Side-chain preferences of a minibinder against a leafhopper peptidyl-tRNA hydrolase

The starting design is a 66-residue minibinder that lays two helices against peptidyl-tRNA hydrolase from Cicadellidae. All structures and binding outcomes described here are computed rather than measured.

Target sequence: MASLTSILSGFAVGFATAYVLSGNVLRGLLAAATASGEGTMKMALVVRTDLKMGKGKAAAQCAHAAVSCYKRALYSAANQLQQWERDGQTKVVLATTEEQGLLQLASEAKKAGLIAVVVHDAGHTQVRSGTATVVGIGPGPQDLVNKVVGHLKLF

Starting sequence: NSFSKREILQMLYELKQAAVRALSRLKSKGSKDKEIFRQLEQLKEILTEMIEQLEEEVEEEIEADQ

Binder helix 1 runs past target Tyr75 and Ser76 and the Gly113 loop toward Asp143 and Lys147. Helix 2 lies mainly along the target's hydrophobic N-terminal helices. Each step is compared with the working design, the best so far, and every substitution is in the binder.

Consider p.Gln10Met + p.Arg21Phe, which is predicted to worsen binding greatly. No reliable bound arrangement emerges. Gln10 originally rests on target Ser76, while Arg21 lies against target Pro141 and Leu144 and forms a salt bridge with Asp143. Phenylalanine cannot supply that charge, a plausible cost, although the methionine may also contribute.

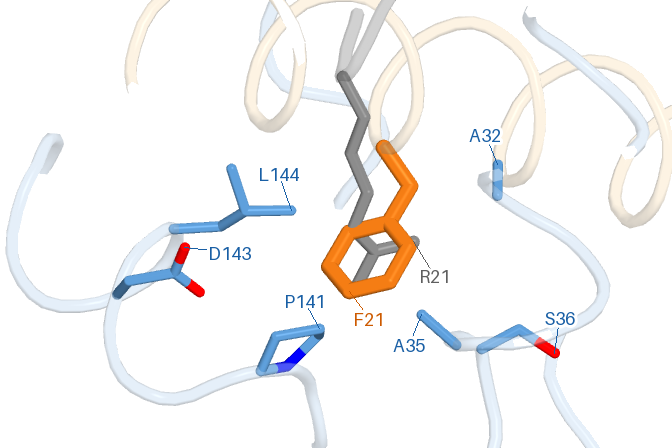
Close-up of p.Arg21Phe near target Pro141, Asp143 and Leu144, with the old side chain gray, the new one orange and target residues blue. Dashes in these pictures mark polar contacts in a single prediction; the discussion ignores those that don't recur across predictions.

If p.Lys5Ala + p.Leu9Phe + p.Arg25His + p.Leu40Glu is introduced, binding is likely to be far poorer. Again the complex cannot be modelled with confidence. Binder Leu40 had covered target Val25 and Leu29, a nonpolar surface ill suited to glutamate, and phenylalanine may crowd the place Leu9 held against target Tyr75 and Ser76. Neither explanation is tested separately.

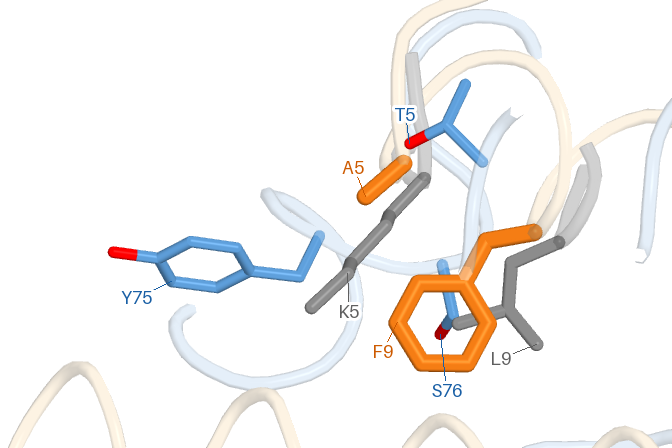
Close-up of p.Leu9Phe and p.Lys5Ala with target Thr5, Tyr75 and Ser76.

The p.Glu14Asp + p.Ile36Leu variant will presumably bind on par with the working design. Both substitutions are conservative. Binder position 14 only grazes target Gln80 in either form, and Leu36 keeps the isoleucine's contact with target Asn24 while giving up Val25. The starting design is retained.

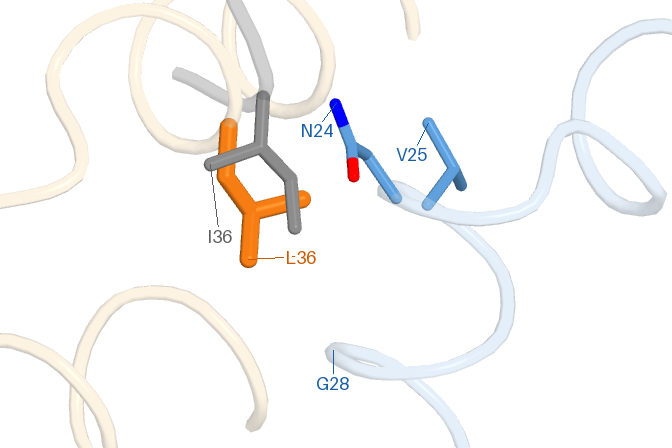
Close-up of p.Ile36Leu with target Asn24, Val25 and Gly28.

In the p.Tyr13Arg + p.Ala22Thr variant, predicted recognition of the target is far better. Where Tyr13 simply leaned on target Ser76 and Gly113, arginine hydrogen-bonds to both backbones and to the serine side chain. Its guanidinium group, a versatile donor, seems well matched to these oxygens. Thr22 adds a hydrogen bond to the backbone of target Gly28, and binder Glu55 now engages target Tyr75 and Ser76, so the credit cannot be assigned to arginine alone. This variant becomes the working design.

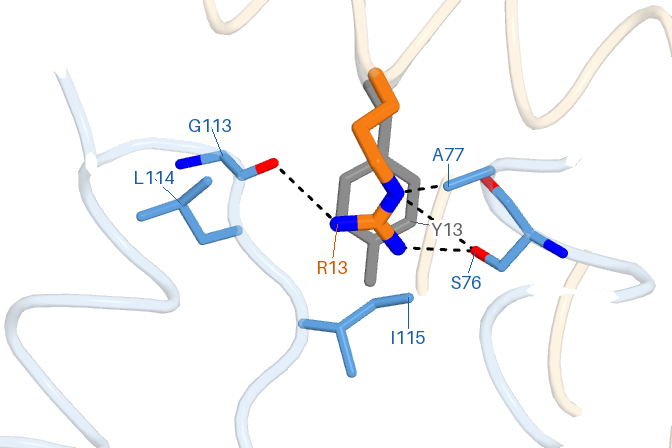
Close-up of p.Tyr13Arg with target Ser76, Ala77 and Gly113.

The combination p.Ile8His + p.Arg13Lys + p.Gln53Glu + p.Glu59Gln is a predicted loss for binding and is dropped. Lys13 still bonds to target Ser76 but loses arginine's backbone bonds, suggesting that positive charge alone is insufficient. Neutral Gln59 gives up the glutamate's salt bridge to target Arg72 and hydrogen bond to Tyr75. Binder positions 8 and 53 make no lasting contact before or after.

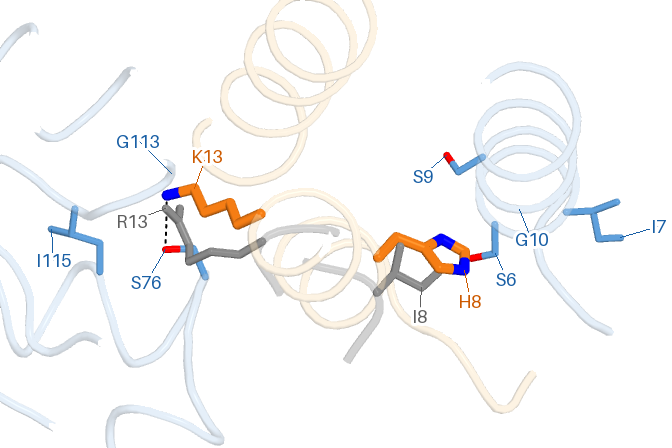
Close-up of p.Arg13Lys and p.Ile8His with target Ser6, Ser9, Ser76 and Gly113.

Bearing p.Gln10Asn + p.Leu12Ala + p.Glu14Ile + p.Met50Gln, the binder is predicted to bind more strongly. Gln10 had bonded to the backbone of target Ala78 and Asn79; the shorter asparagine bonds to that of Tyr75, Ala77 and Ala78. Ile14 brings a nonpolar side chain onto target Ala33, while binder positions 12 and 50 make little or no contact. The binder also shifts on the target, which blurs individual contributions. All four substitutions are carried forward.

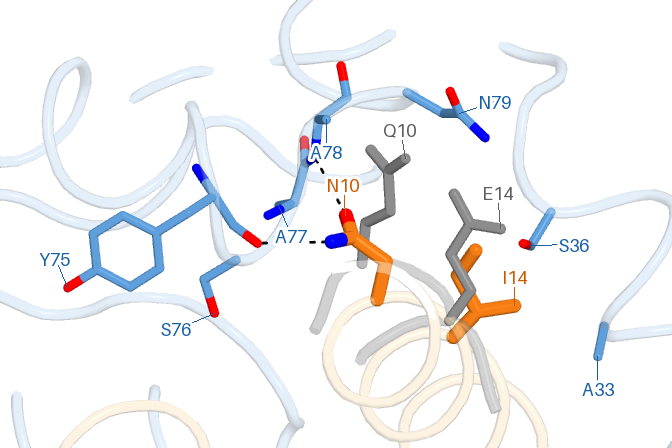
Close-up of p.Gln10Asn and p.Glu14Ile with target Ala33, Tyr75, Ala77 and Ala78.

Consider p.Phe3Leu + p.Arg13Trp + p.Leu40Ile + p.Glu57Asn, which is expected to weaken binding severely. The variant has no dependable placement on the target. Binder positions 3, 40 and 57 had little or no contact, so suspicion falls on Trp13, whose rigid ring is unlikely to reproduce arginine's bonds to target Ser76 and Gly113.

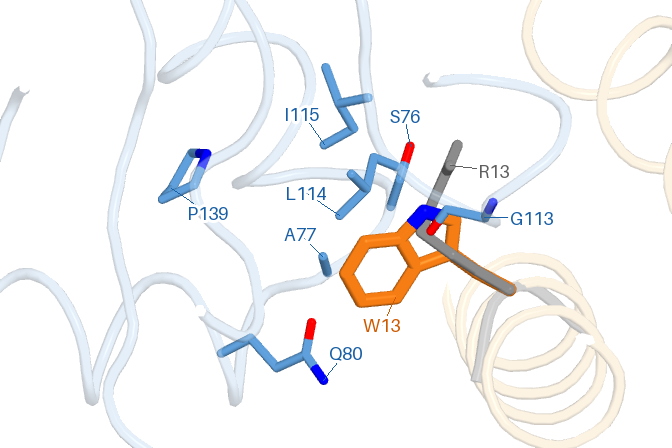
Close-up of p.Arg13Trp with target Ser76, Gly113 and Ile115.

If p.Ile8His + p.Arg13Ser is made, predicted binding is much poorer. Binder position 8 stays marginal, and Ser13 scarcely reaches target Ser76 and Gly113. Binder Asn10 also loses its bonds to the backbone of target Tyr75 and Ala77, and Leu9 leaves Tyr75. The long arginine may therefore steady its neighbors, though a role for His8 is not excluded.

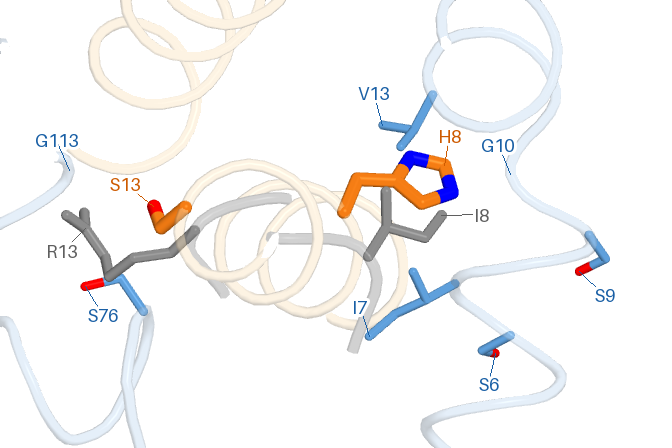
Close-up of p.Arg13Ser and p.Ile8His with target Ser6, Gly10, Ser76 and Gly113.

The p.Thr22Met + p.Gln39Met variant will presumably match the working design in binding. Thr22 by now only brushes target Leu29, whereas methionine spreads over Val25, Gly28 and Leu29. Met39 keeps target Leu21 but loses the glutamine's contact with target Val20 and its bond to the Ser22 backbone. Gains and losses may cancel, and neither substitution is kept.

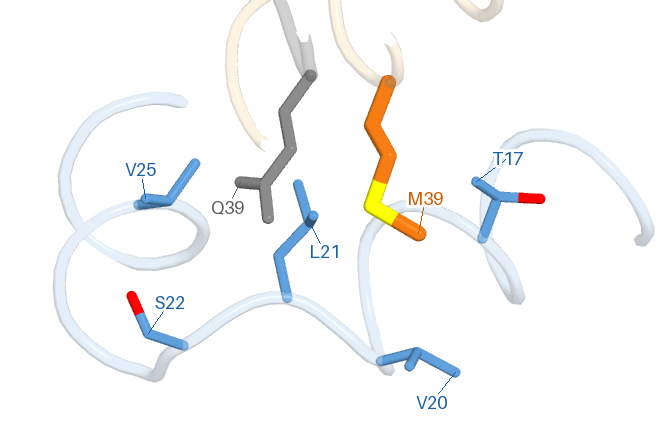
Close-up of p.Gln39Met with target Val20, Leu21 and Ser22.

In the p.Lys5Tyr + p.Arg6Phe variant, modelled recognition is far poorer. Tyr5 gains a hydrogen bond to the backbone of target Ser3 and lies against Ser6, while Phe6 rests on target Tyr75 as arginine did. These contacts do not explain the decline.

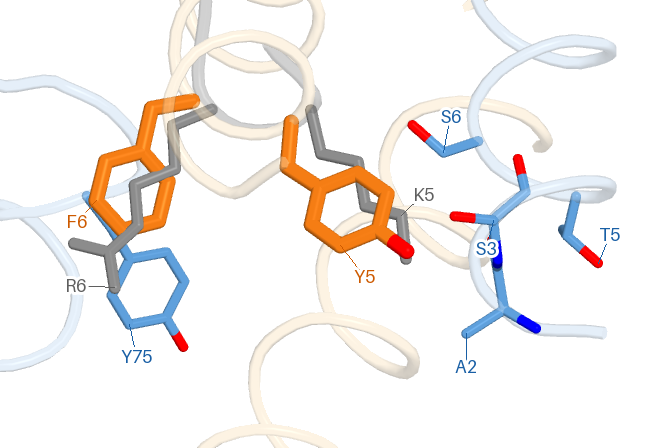
Close-up of p.Lys5Tyr and p.Arg6Phe with target Ser3, Ser6 and Tyr75.

The pair p.Lys5Leu + p.Gln17Met is a computed loss for binding. Leu5 picks up contacts with target Thr5 and Ser6. Met17 occupies the glutamine's site against target Gly113, Pro141 and Leu144, but forfeits the hydrogen bonds to Gln80 and the Gly113 backbone. The site appears to need an amide as well as a side chain of suitable size.

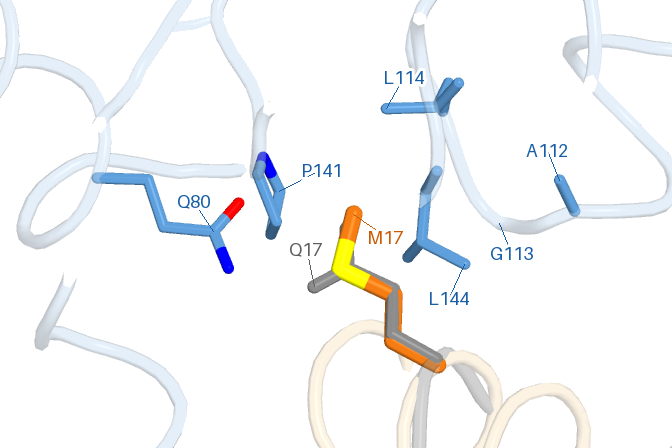
Close-up of p.Gln17Met with target Gln80, Gly113, Pro141 and Leu144.

Bearing p.Asn10Tyr + p.Ala19Gly + p.Arg21Val + p.Glu59Ile, the binder is expected to bind much less strongly. Tyr10 trades asparagine's backbone bonds for a bond to target Asn79. Val21 and Ile59 remove the salt bridges to target Asp143 and Arg72, respectively, and glycine may loosen helix 1. The binder shifts position, and no single cause can be isolated.

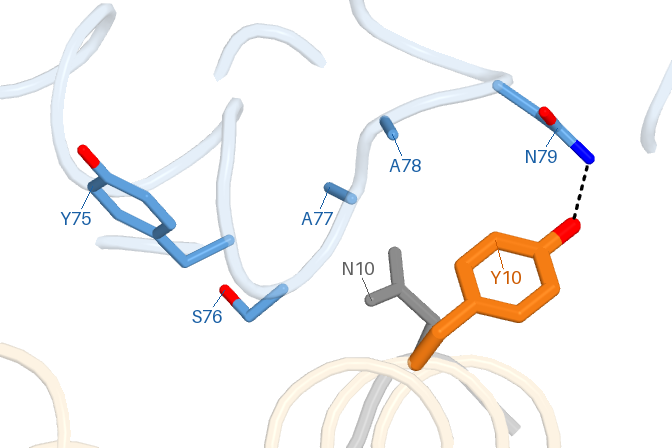
Close-up of p.Asn10Tyr with target Tyr75, Ala77, Ala78 and Asn79.

Consider p.Arg6Gly + p.Gln50Ala, which is predicted to impair binding sharply. Binder position 50 is peripheral in both forms, but Gly6 all but abandons target Tyr75. The binder moves, Leu9 leaves that ring, and Asn10 loses its bonds to the backbone of target Tyr75 and Ala77. Lost packing and a more flexible helix are plausible causes, and new contacts near the binder's C-terminus do not compensate.

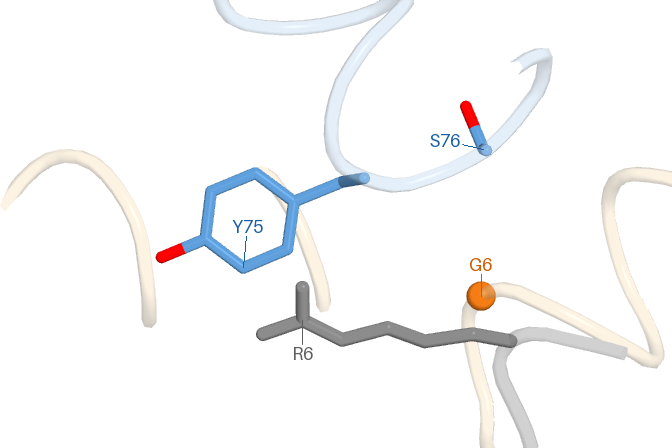
Close-up of p.Arg6Gly with target Tyr75 and Ser76.

If p.Asn10Leu + p.Val20Trp is introduced, binding is likely to be poorer. Leu10 touches target Ala77 and Asn79, but its side chain cannot hydrogen-bond to the backbone there. Trp20 adds target Leu144 to the valine's contacts with Ala112 and Lys147. The missing amide is the more evident cost, although tryptophan's bulk could also matter.

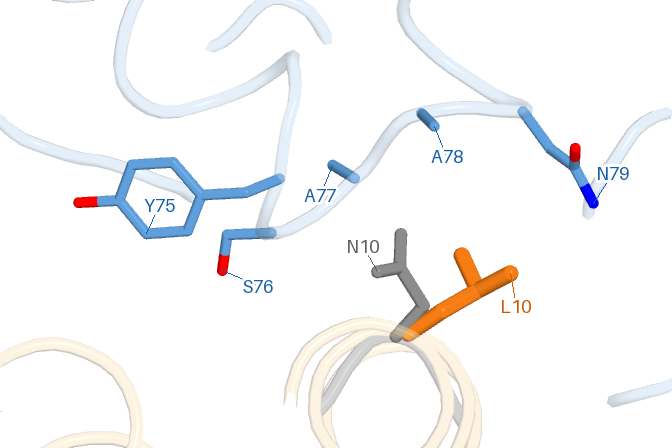
Close-up of p.Asn10Leu with target Tyr75, Ala77, Ala78 and Asn79.

The p.Leu15Glu + p.Gln17Phe + p.Glu55Gly + p.Val58Phe variant will presumably bind far more weakly than the working design. No credible complex is obtained. Glu15 puts a charge where leucine met target Leu29, while Phe17 and Gly55 remove side chains that bonded to target Gln80 and Ser76, respectively. Phe58 adds bulk where valine met target Tyr75. Any of these could be responsible.

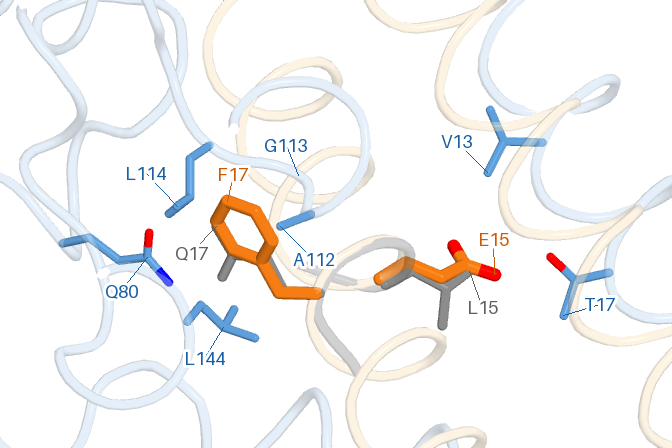
Close-up of p.Leu15Glu and p.Gln17Phe, laid onto the earlier design's pose, with target Val13, Thr17, Gln80 and Gly113.

In the p.Lys16Leu + p.Ser24Asp variant, predicted recognition is better. Leu16 gives up the lysine's bond to the backbone of target Lys110 and settles on Ala112 and Gly113, removing a positive charge from beside target Lys110 and Lys111. Asp24 forms a salt bridge with target Lys147, which serine only grazed. Both substitutions plausibly suit this lysine-rich region, and both are kept.

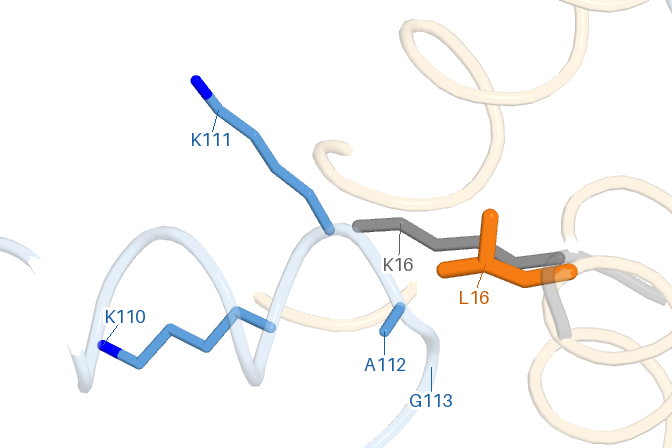
Close-up of p.Lys16Leu with target Lys110, Lys111, Ala112 and Gly113.

This variant is the best overall, with a confidently modelled interface and predicted binding far above that of the start. It carries p.Gln10Asn + p.Leu12Ala + p.Tyr13Arg + p.Glu14Ile + p.Lys16Leu + p.Ala22Thr + p.Ser24Asp + p.Met50Gln.

Final sequence: NSFSKREILNMARILLQAAVRTLDRLKSKGSKDKEIFRQLEQLKEILTEQIEQLEEEVEEEIEADQ

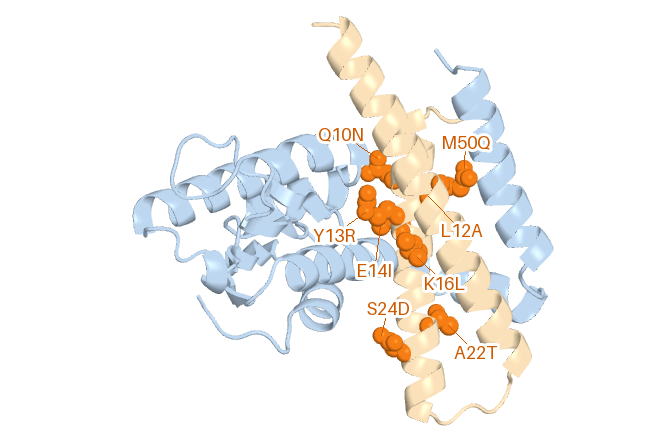
The whole final complex, with the target pale blue, the binder pale orange and side chains that differ from the start as orange spheres.

The predictions favor a binder whose first helix offers hydrogen bonds to exposed target backbone: Asn10 for Tyr75, Ala77 and Ala78, Arg13 for Ser76 and Gly113, and Gln17 for Gly113 and the Gln80 side chain. They also favor complementary charges, with binder Arg21 facing target Asp143, Asp24 facing Lys147, and Glu55 and Glu59 near Arg72, Tyr75 and Ser76. Moderate nonpolar side chains at binder positions 9, 14, 16, 20 and 58 supply packing, joined by Arg6 on target Tyr75, while helix 2 covers the hydrophobic N-terminal region.

Because substitutions were always made together, these preferences remain inferences. The predictions argue against replacing Arg13, even with lysine, against hydrophobic replacements at binder positions 10, 17 and 21, and against glycine in the helices or acidic residues facing target Leu29. Added nonpolar contact does not appear to repay the loss of a well-placed polar bond to the Ser76 region or the Gly113 loop.